The target was a protein adenylyltransferase.

Target sequence: MATEDISTRLAQLKPKLEQEYPISELGIFGSYARGEQQPDSDLDILVAFDKPVTLFDLVRLENELTEELGIEVDLVTKDSLKPRVESRVRDDLVML

Starting nanobody sequence: QVQLVESGGGLVQAGGSLRLSCAASGSISGIYYRGWYRQAPGKQRELVAAIIDEDKTEYADSVKGRFTLSRDNAKNTVYLQMNSLKPEDTAVYYCNVYMDRRYWGQGTQVTVSS

The predicted pose of the binder on its target:
Amino acid sequence: MATEDISTRLAQLKPKLEQEYPISELGIFGSYARGEQQPDSDLDILVAFDKPVTLFDLVRLENELTEELGIEVDLVTKDSLKPRVESRVRDDLVML
Amino acid sequence: QVQLVESGGGLVQAGGSLRLSCAASGSISGIYYRGWYRQAPGKQRELVAAIIDEDKTEYADSVKGRFTLSRDNAKNTVYLQMNSLKPEDTAVYYCNVYMDRRYWGQGTQVTVSS
Repeated sequence: MATEDISTRLAQLKPKLEQEYPISELGIFGSYARGEQQPDSDLDILVAFDKPVTLFDLVRLENELTEELGIEVDLVTKDSLKPRVESRVRDDLVML
Repeated sequence: QVQLVESGGGLVQAGGSLRLSCAASGSISGIYYRGWYRQAPGKQRELVAAIIDEDKTEYADSVKGRFTLSRDNAKNTVYLQMNSLKPEDTAVYYCNVYMDRRYWGQGTQVTVSS
């Protein structure tokens, strides 16, 4: 699936997701953001929240996105970026 | 580069106990979370228990009070103590570690007979 198609689909989903979750930011990074994805590539999504959420909330959101997009989604929270992921986000991030 | 090996599954009667282990080999650093998922036949894989940022532990409502997650960092091992087992707990249990990406074990079968 092309990067522009994914970005469009996520932008269309964002308002609905914001009704369910206290999402303040949503972006794509990694191979999909660079247009270098392969058939088995996971979709890397950065999310930020206005209020604390549980890991179960994150997993639920991740599963919902995987189902809606038909691609395995890896959700990363902005508030707890680790050094190796922070570097990738800094280089690749495409905000929605 | 990181391999996860689950063990400790098996057949047990309802009300019994099992302890699952997940040993990690390779470099473990920058962990967002690690823990256990399970998948019963015909169902989606669900999160059971996890340690977040190597600090806070969370449990699915269906296992609270019965399951306990613990770790031994010297052995790079996470444990799931499962008490008061029910037939509904029957599933393949998967170890999971999330660092730069998700790493999964091959799974260990837990079967709870009535």

All structures and binding effects described here were computed, not measured, and should be read as predictions.

As a variant of the starting design, A50G+R102E (numbered sequentially along the chain) was predicted to be a much weaker binder. Arg102 in the binder's CDR3 had formed salt bridges with target Glu62 and Asp74, while Ala50 in CDR2 only grazed target Leu55. The variant could not be placed reliably. A glutamate facing two carboxylates would probably be repelled, although the glycine may have contributed too.

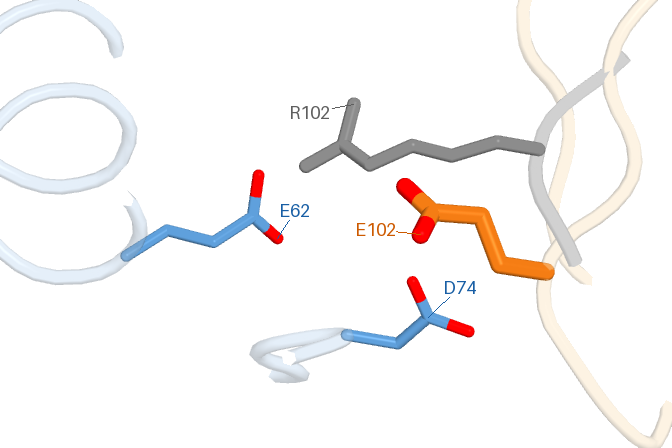
R102E beside target Glu62 and Asp74, with the old side chain in gray, the new one in orange and target residues in blue. Here and below, any dashes link polar atoms that lie close in one sampled model; the text counts only contacts that most of the models share.

In the second round, S29F was expected to weaken binding. Ser29 in CDR1 had hydrogen-bonded to target Arg84, which a phenyl ring cannot do. That bond may have mattered in this setting, but the model gave no dependable arrangement to confirm it.

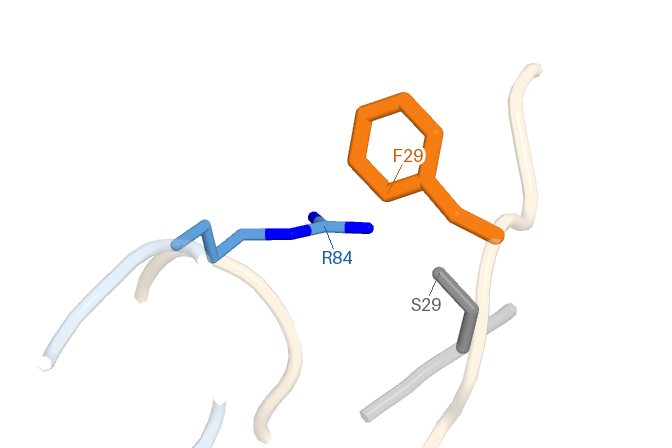
S29F near target Arg84, with the variant laid onto the earlier design's pose.

The affinity prediction for D100G+R102N was a steep decline from the starting design. Binder Asp100 had rested against target Arg84 and made a backbone hydrogen bond to target Arg88. Glycine may have loosened CDR3, and the short, neutral asparagine could not replace the salt bridges of Arg102. With the complex poorly defined, both explanations remained tentative.

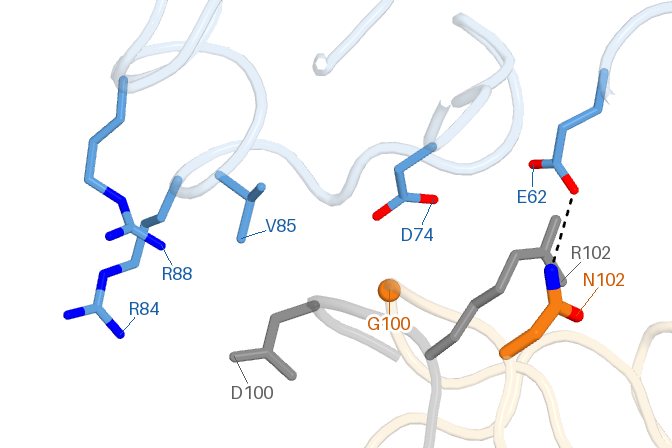
D100G+R102N with target Glu62, Asp74, Arg84, Val85 and Arg88.

S29Y+I31E+D100W was modeled as a weaker binder than the starting design. It put bulky rings at two positions that had contacted target Arg84, and a charge in place of Ile31, which had brushed target Lys82. Crowding near Arg84 was possible, but no trustworthy pose emerged to show it.

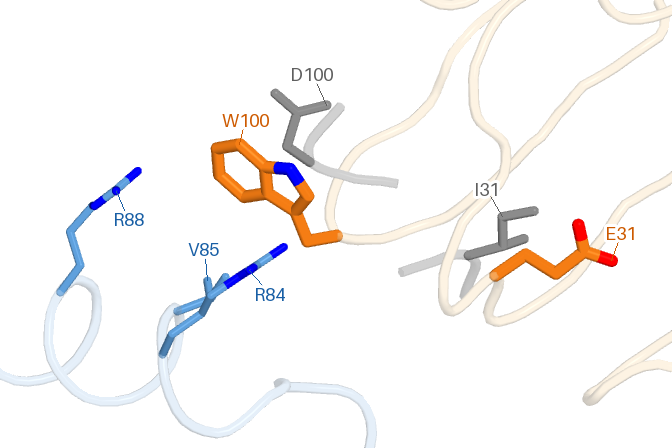
I31E+D100W with target Arg84, Val85 and Arg88.

R102Q on its own was predicted to weaken binding, so the starting design remained the current lead. Glutamine is long and polar but uncharged. Although the variant's placement was uncertain, the result suggested that this version of the interface relied on arginine pairing with target Glu62 and Asp74.

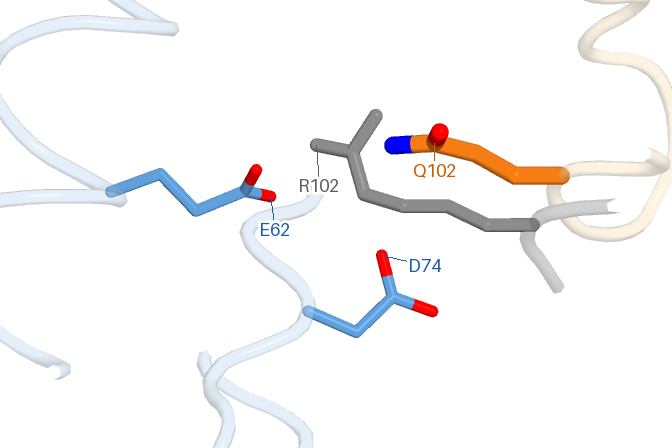
R102Q beside target Glu62 and Asp74.

For G30D+Y32W, computed affinity showed a large improvement, and the variant became the current lead. In CDR1, Gly30 had scarcely reached target Lys82, whereas Asp30 lay against it, bringing an acid near a base. Tyr32 had contacted target Val76, Ser80, Leu81, Lys82 and Val85 and hydrogen-bonded to the Lys82 backbone. Trp32 kept Val76 and Ser80 and reached target Leu58, plausibly because the broad indole suited that nonpolar surface. Binder Tyr98 also gained a hydrogen bond to target Asp74. The credit belonged to the pair.

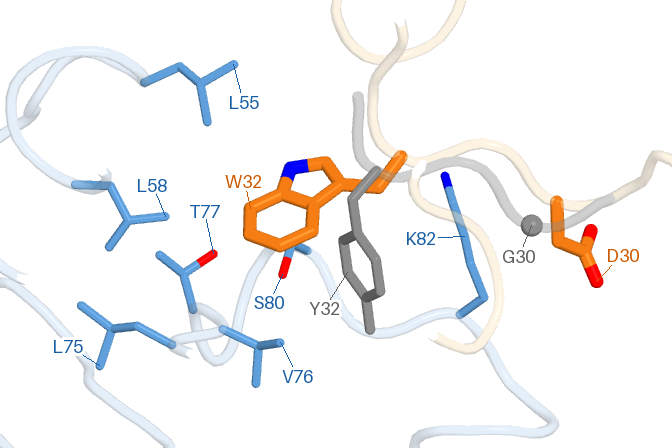
G30D+Y32W with target Leu55, Leu58, Leu75, Val76, Thr77, Ser80 and Lys82.

As a variant of that lead, I28L+S29F+Y98H was a stronger predicted binder, and all three mutations were carried forward. Position 28 made no steady target contact before or after. Ser29 had by now lost its bond to target Arg84, so Phe29 could lie against that arginine with nothing to give up, perhaps explaining the contrast with the second round. In CDR3, His98 kept the hydrogen bond to target Asp74 but let go of target Val76.

Other contacts shifted as well. Binder Gln44 gained a hydrogen bond to the backbone of target Asn63, binder Glu58 lost one to the backbone of target Leu55, and Arg102 traded its salt bridge with target Asp74 for bridges with Asp42 and Glu72. No single mutation could be credited.

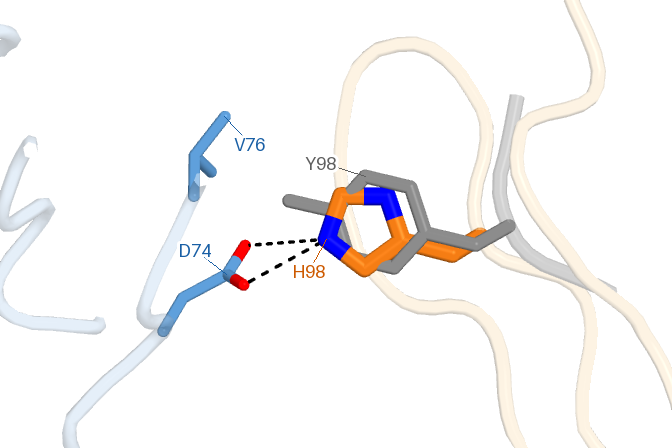
Y98H beside target Asp74 and Val76.

E58I was expected to leave binding about unchanged and was not kept. Glu58 in CDR2 had only skimmed target Thr54, Leu55 and Phe56, while isoleucine settled against the latter two. The hydrophobic match looked reasonable, but the added contact brought no evident advantage.

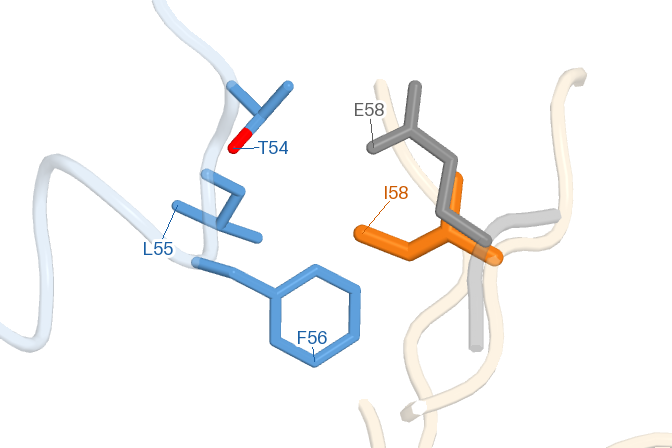
E58I with target Thr54, Leu55 and Phe56.

Predicted affinity for R102P showed no real departure from the current lead, which stood. Arg102 had bridged to target Asp42, Glu62 and Glu72, hydrogen-bonded to the Val73 backbone and leaned on Asp74. Proline retained only the Asp74 contact. The charged network apparently added little in this background, perhaps because it barely repaid the cost of shedding water.

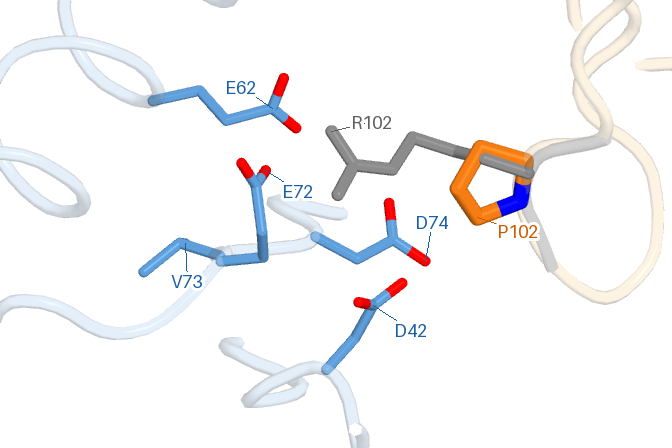
R102P with target Asp42, Glu62, Glu72, Val73 and Asp74.

R102L was modeled as about as effective a binder as the current lead and was set aside. Leucine gave up the arginine's polar bonds and hardly met target Asp74. Elsewhere, binder Asp30, Gln44 and Arg45 gained hydrogen bonds to the target's Arg84 backbone, Glu67 and Asn63, respectively, while Gln44 lost its packing against Asn63. These shifts may have compensated, or the arginine may simply have become dispensable.

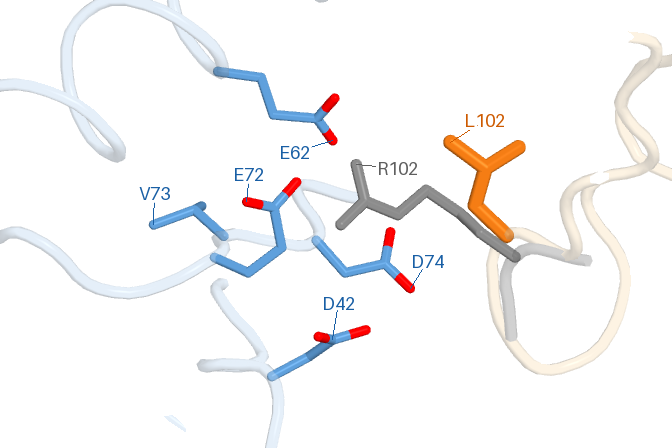
R102L with target Asp42, Glu62, Glu72, Val73 and Asp74.

F29Y+W32D+A50K was predicted to weaken binding severely. Trp32 had covered target Leu58, Val76, Thr77 and Ser80, a patch that a small, charged aspartate would probably fill poorly. Lys50 introduced a long cation where alanine had grazed target Leu55, and Tyr29 added a hydroxyl to the ring that had met target Arg84. No convincing complex was obtained, and the three effects could not be separated.

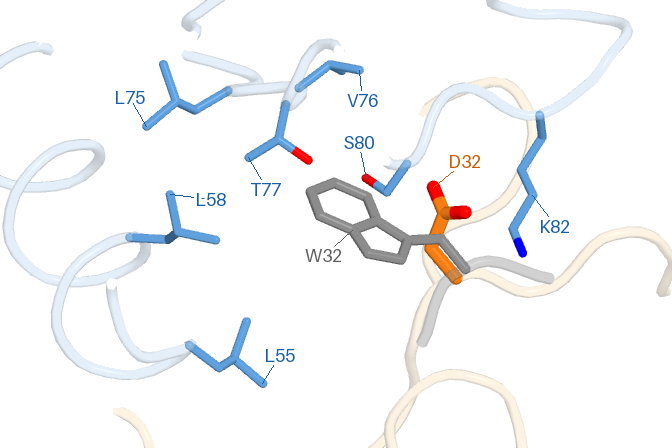
W32D with target Leu55, Leu58, Leu75, Val76, Thr77, Ser80 and Lys82.

The affinity prediction for R102H was an improvement, making it the current lead. In place of the arginine's spread of salt bridges, His102 hydrogen-bonded to target Glu62 and sat against both Glu62 and Asp74. A compact polar ring may have fitted these acids at less cost in flexibility than arginine, while offering a side-chain bond that proline and leucine could not.

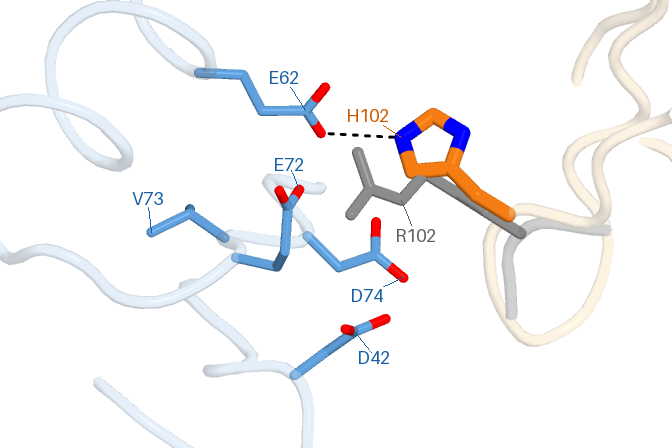
R102H with target Asp42, Glu62, Glu72, Val73 and Asp74.

Relative to this lead, F29S+H102R was a weaker predicted binder. Ser29 exchanged ring packing for a hydrogen bond to target Arg84, which binder Asp100 now also touched, and Arg102 recovered its bridges to target Asp42, Glu62 and Glu72. Undoing the previous round could have explained the decline by itself, so the value of Phe29 stayed unresolved.

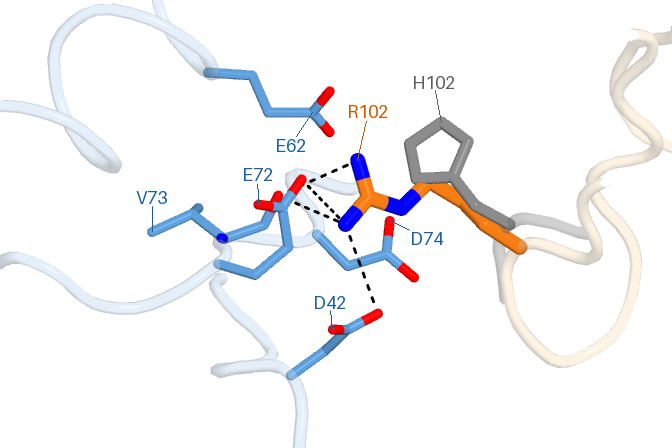
H102R with target Asp42, Glu62, Glu72, Val73 and Asp74.

F29Y+W32Y+Y59D was expected to weaken binding. Tyr29 still lay against target Arg84, and binder position 59 stayed at the fringe of target Phe56. Tyr32 kept target Leu58 and Ser80 and hydrogen-bonded to Thr77, but lost Val76. Binder Glu58 regained its bond to the backbone of target Leu55, while binder Arg45 lost a salt bridge to target Glu72. Reduced nonpolar coverage at position 32 was one plausible cause among several.

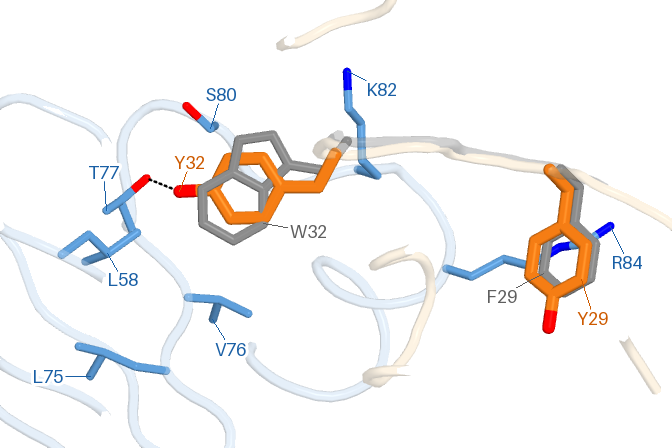
F29Y+W32Y with target Leu58, Leu75, Val76, Thr77, Ser80, Lys82 and Arg84.

For Y33W+H102K, computed affinity fell far below the current lead. Trp33 in CDR1 contacted target Leu55 as tyrosine had, and Lys102 formed a salt bridge with target Glu62 but lacked the histidine's packing against Asp74. Framework Tyr37 lost touch with target Val59. The larger ring may have disturbed the fit against this helix, though the contacts did not fully explain so large a drop.

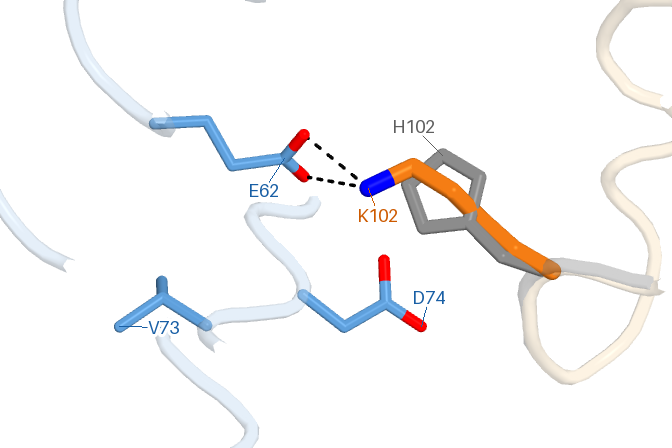
H102K with target Glu62, Val73 and Asp74.

F29S+H98K was modeled as a weaker binder than the current lead. Ser29 again hydrogen-bonded to target Arg84, and Lys98 replaced the histidine's hydrogen bond and packing at target Asp74 with a salt bridge. Both mutations removed a ring from the interface, and the new polar bonds apparently did not make up for the combined loss.

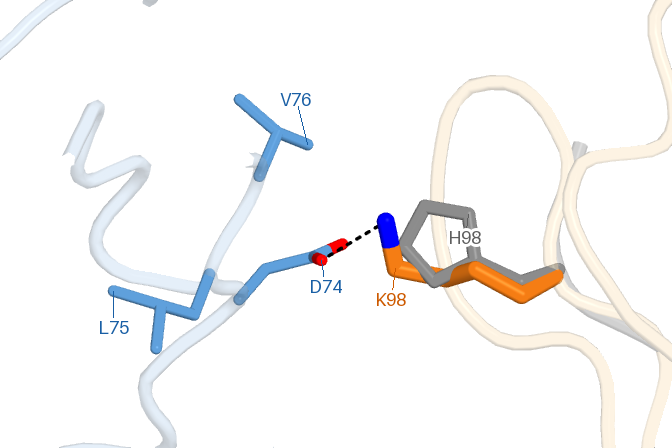
H98K with target Asp74, Leu75 and Val76.

D30E was predicted to leave binding essentially unchanged and was not adopted. Like Asp30, Glu30 lay against target Lys82 and Pro83 and hydrogen-bonded to the Arg84 backbone. Its longer reach added packing and a salt bridge with Arg84, but binder Arg45 lost its bridge to target Glu72, possibly offsetting the gain.

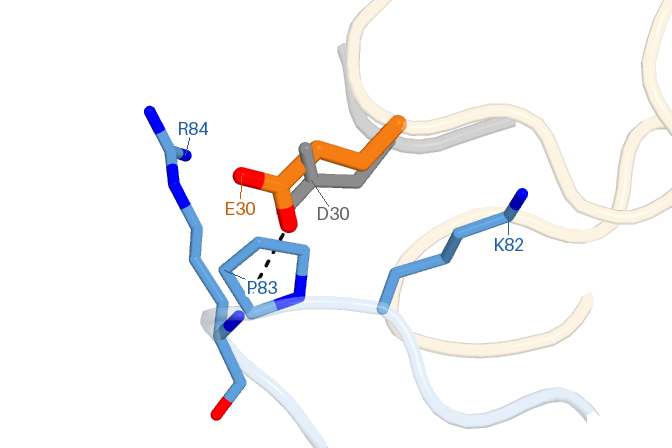
D30E with target Lys82, Pro83 and Arg84.

The best design overall came from the twelfth round. It carried I28L+S29F+G30D+Y32W+Y98H+R102H and was predicted to bind far better than the starting nanobody, through a confidently modeled interface.

Final sequence: QVQLVESGGGLVQAGGSLRLSCAASGSLFDIWYRGWYRQAPGKQRELVAAIIDEDKTEYADSVKGRFTLSRDNAKNTVYLQMNSLKPEDTAVYYCNVHMDRHYWGQGTQVTVSS

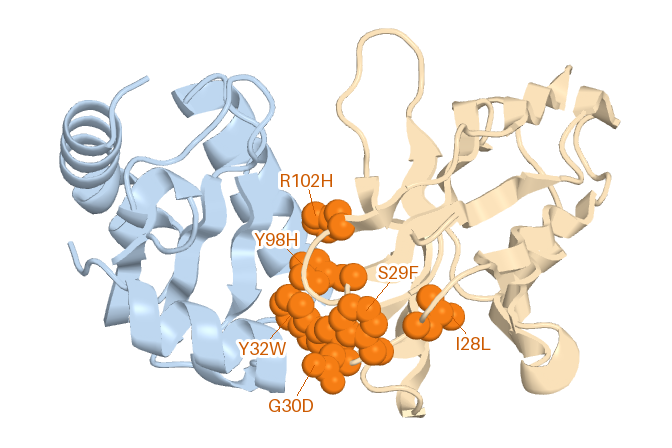
The final complex, with the target in pale blue, the binder in pale orange and side chains that differ from the start as orange spheres.

The predictions favored a binder with a large aromatic at position 32, covering target Leu58 and Val76, together with an acid of either length at position 30, beside target Lys82. They also favored compact polar rings at target Glu62 and Asp74. His102 was supported by a single mutation, whereas His98, like Phe29 against target Arg84, was supported only in combination. Around these, binder Tyr33, Tyr37, Leu47, Ile52 and Ala60 supplied aromatic or aliphatic cover for target Leu55, Phe56 and Val59, while binder Asp53 and Arg45 paired with target Lys82 and Glu72, respectively.

The predictions disfavored combinations that shrank position 32, enlarged position 33, replaced Asp100 or put an acid at position 102. Extra salt bridges were no reliable route to better predicted binding: even at the target's acidic patch, a closely fitting histidine was preferred to arginine.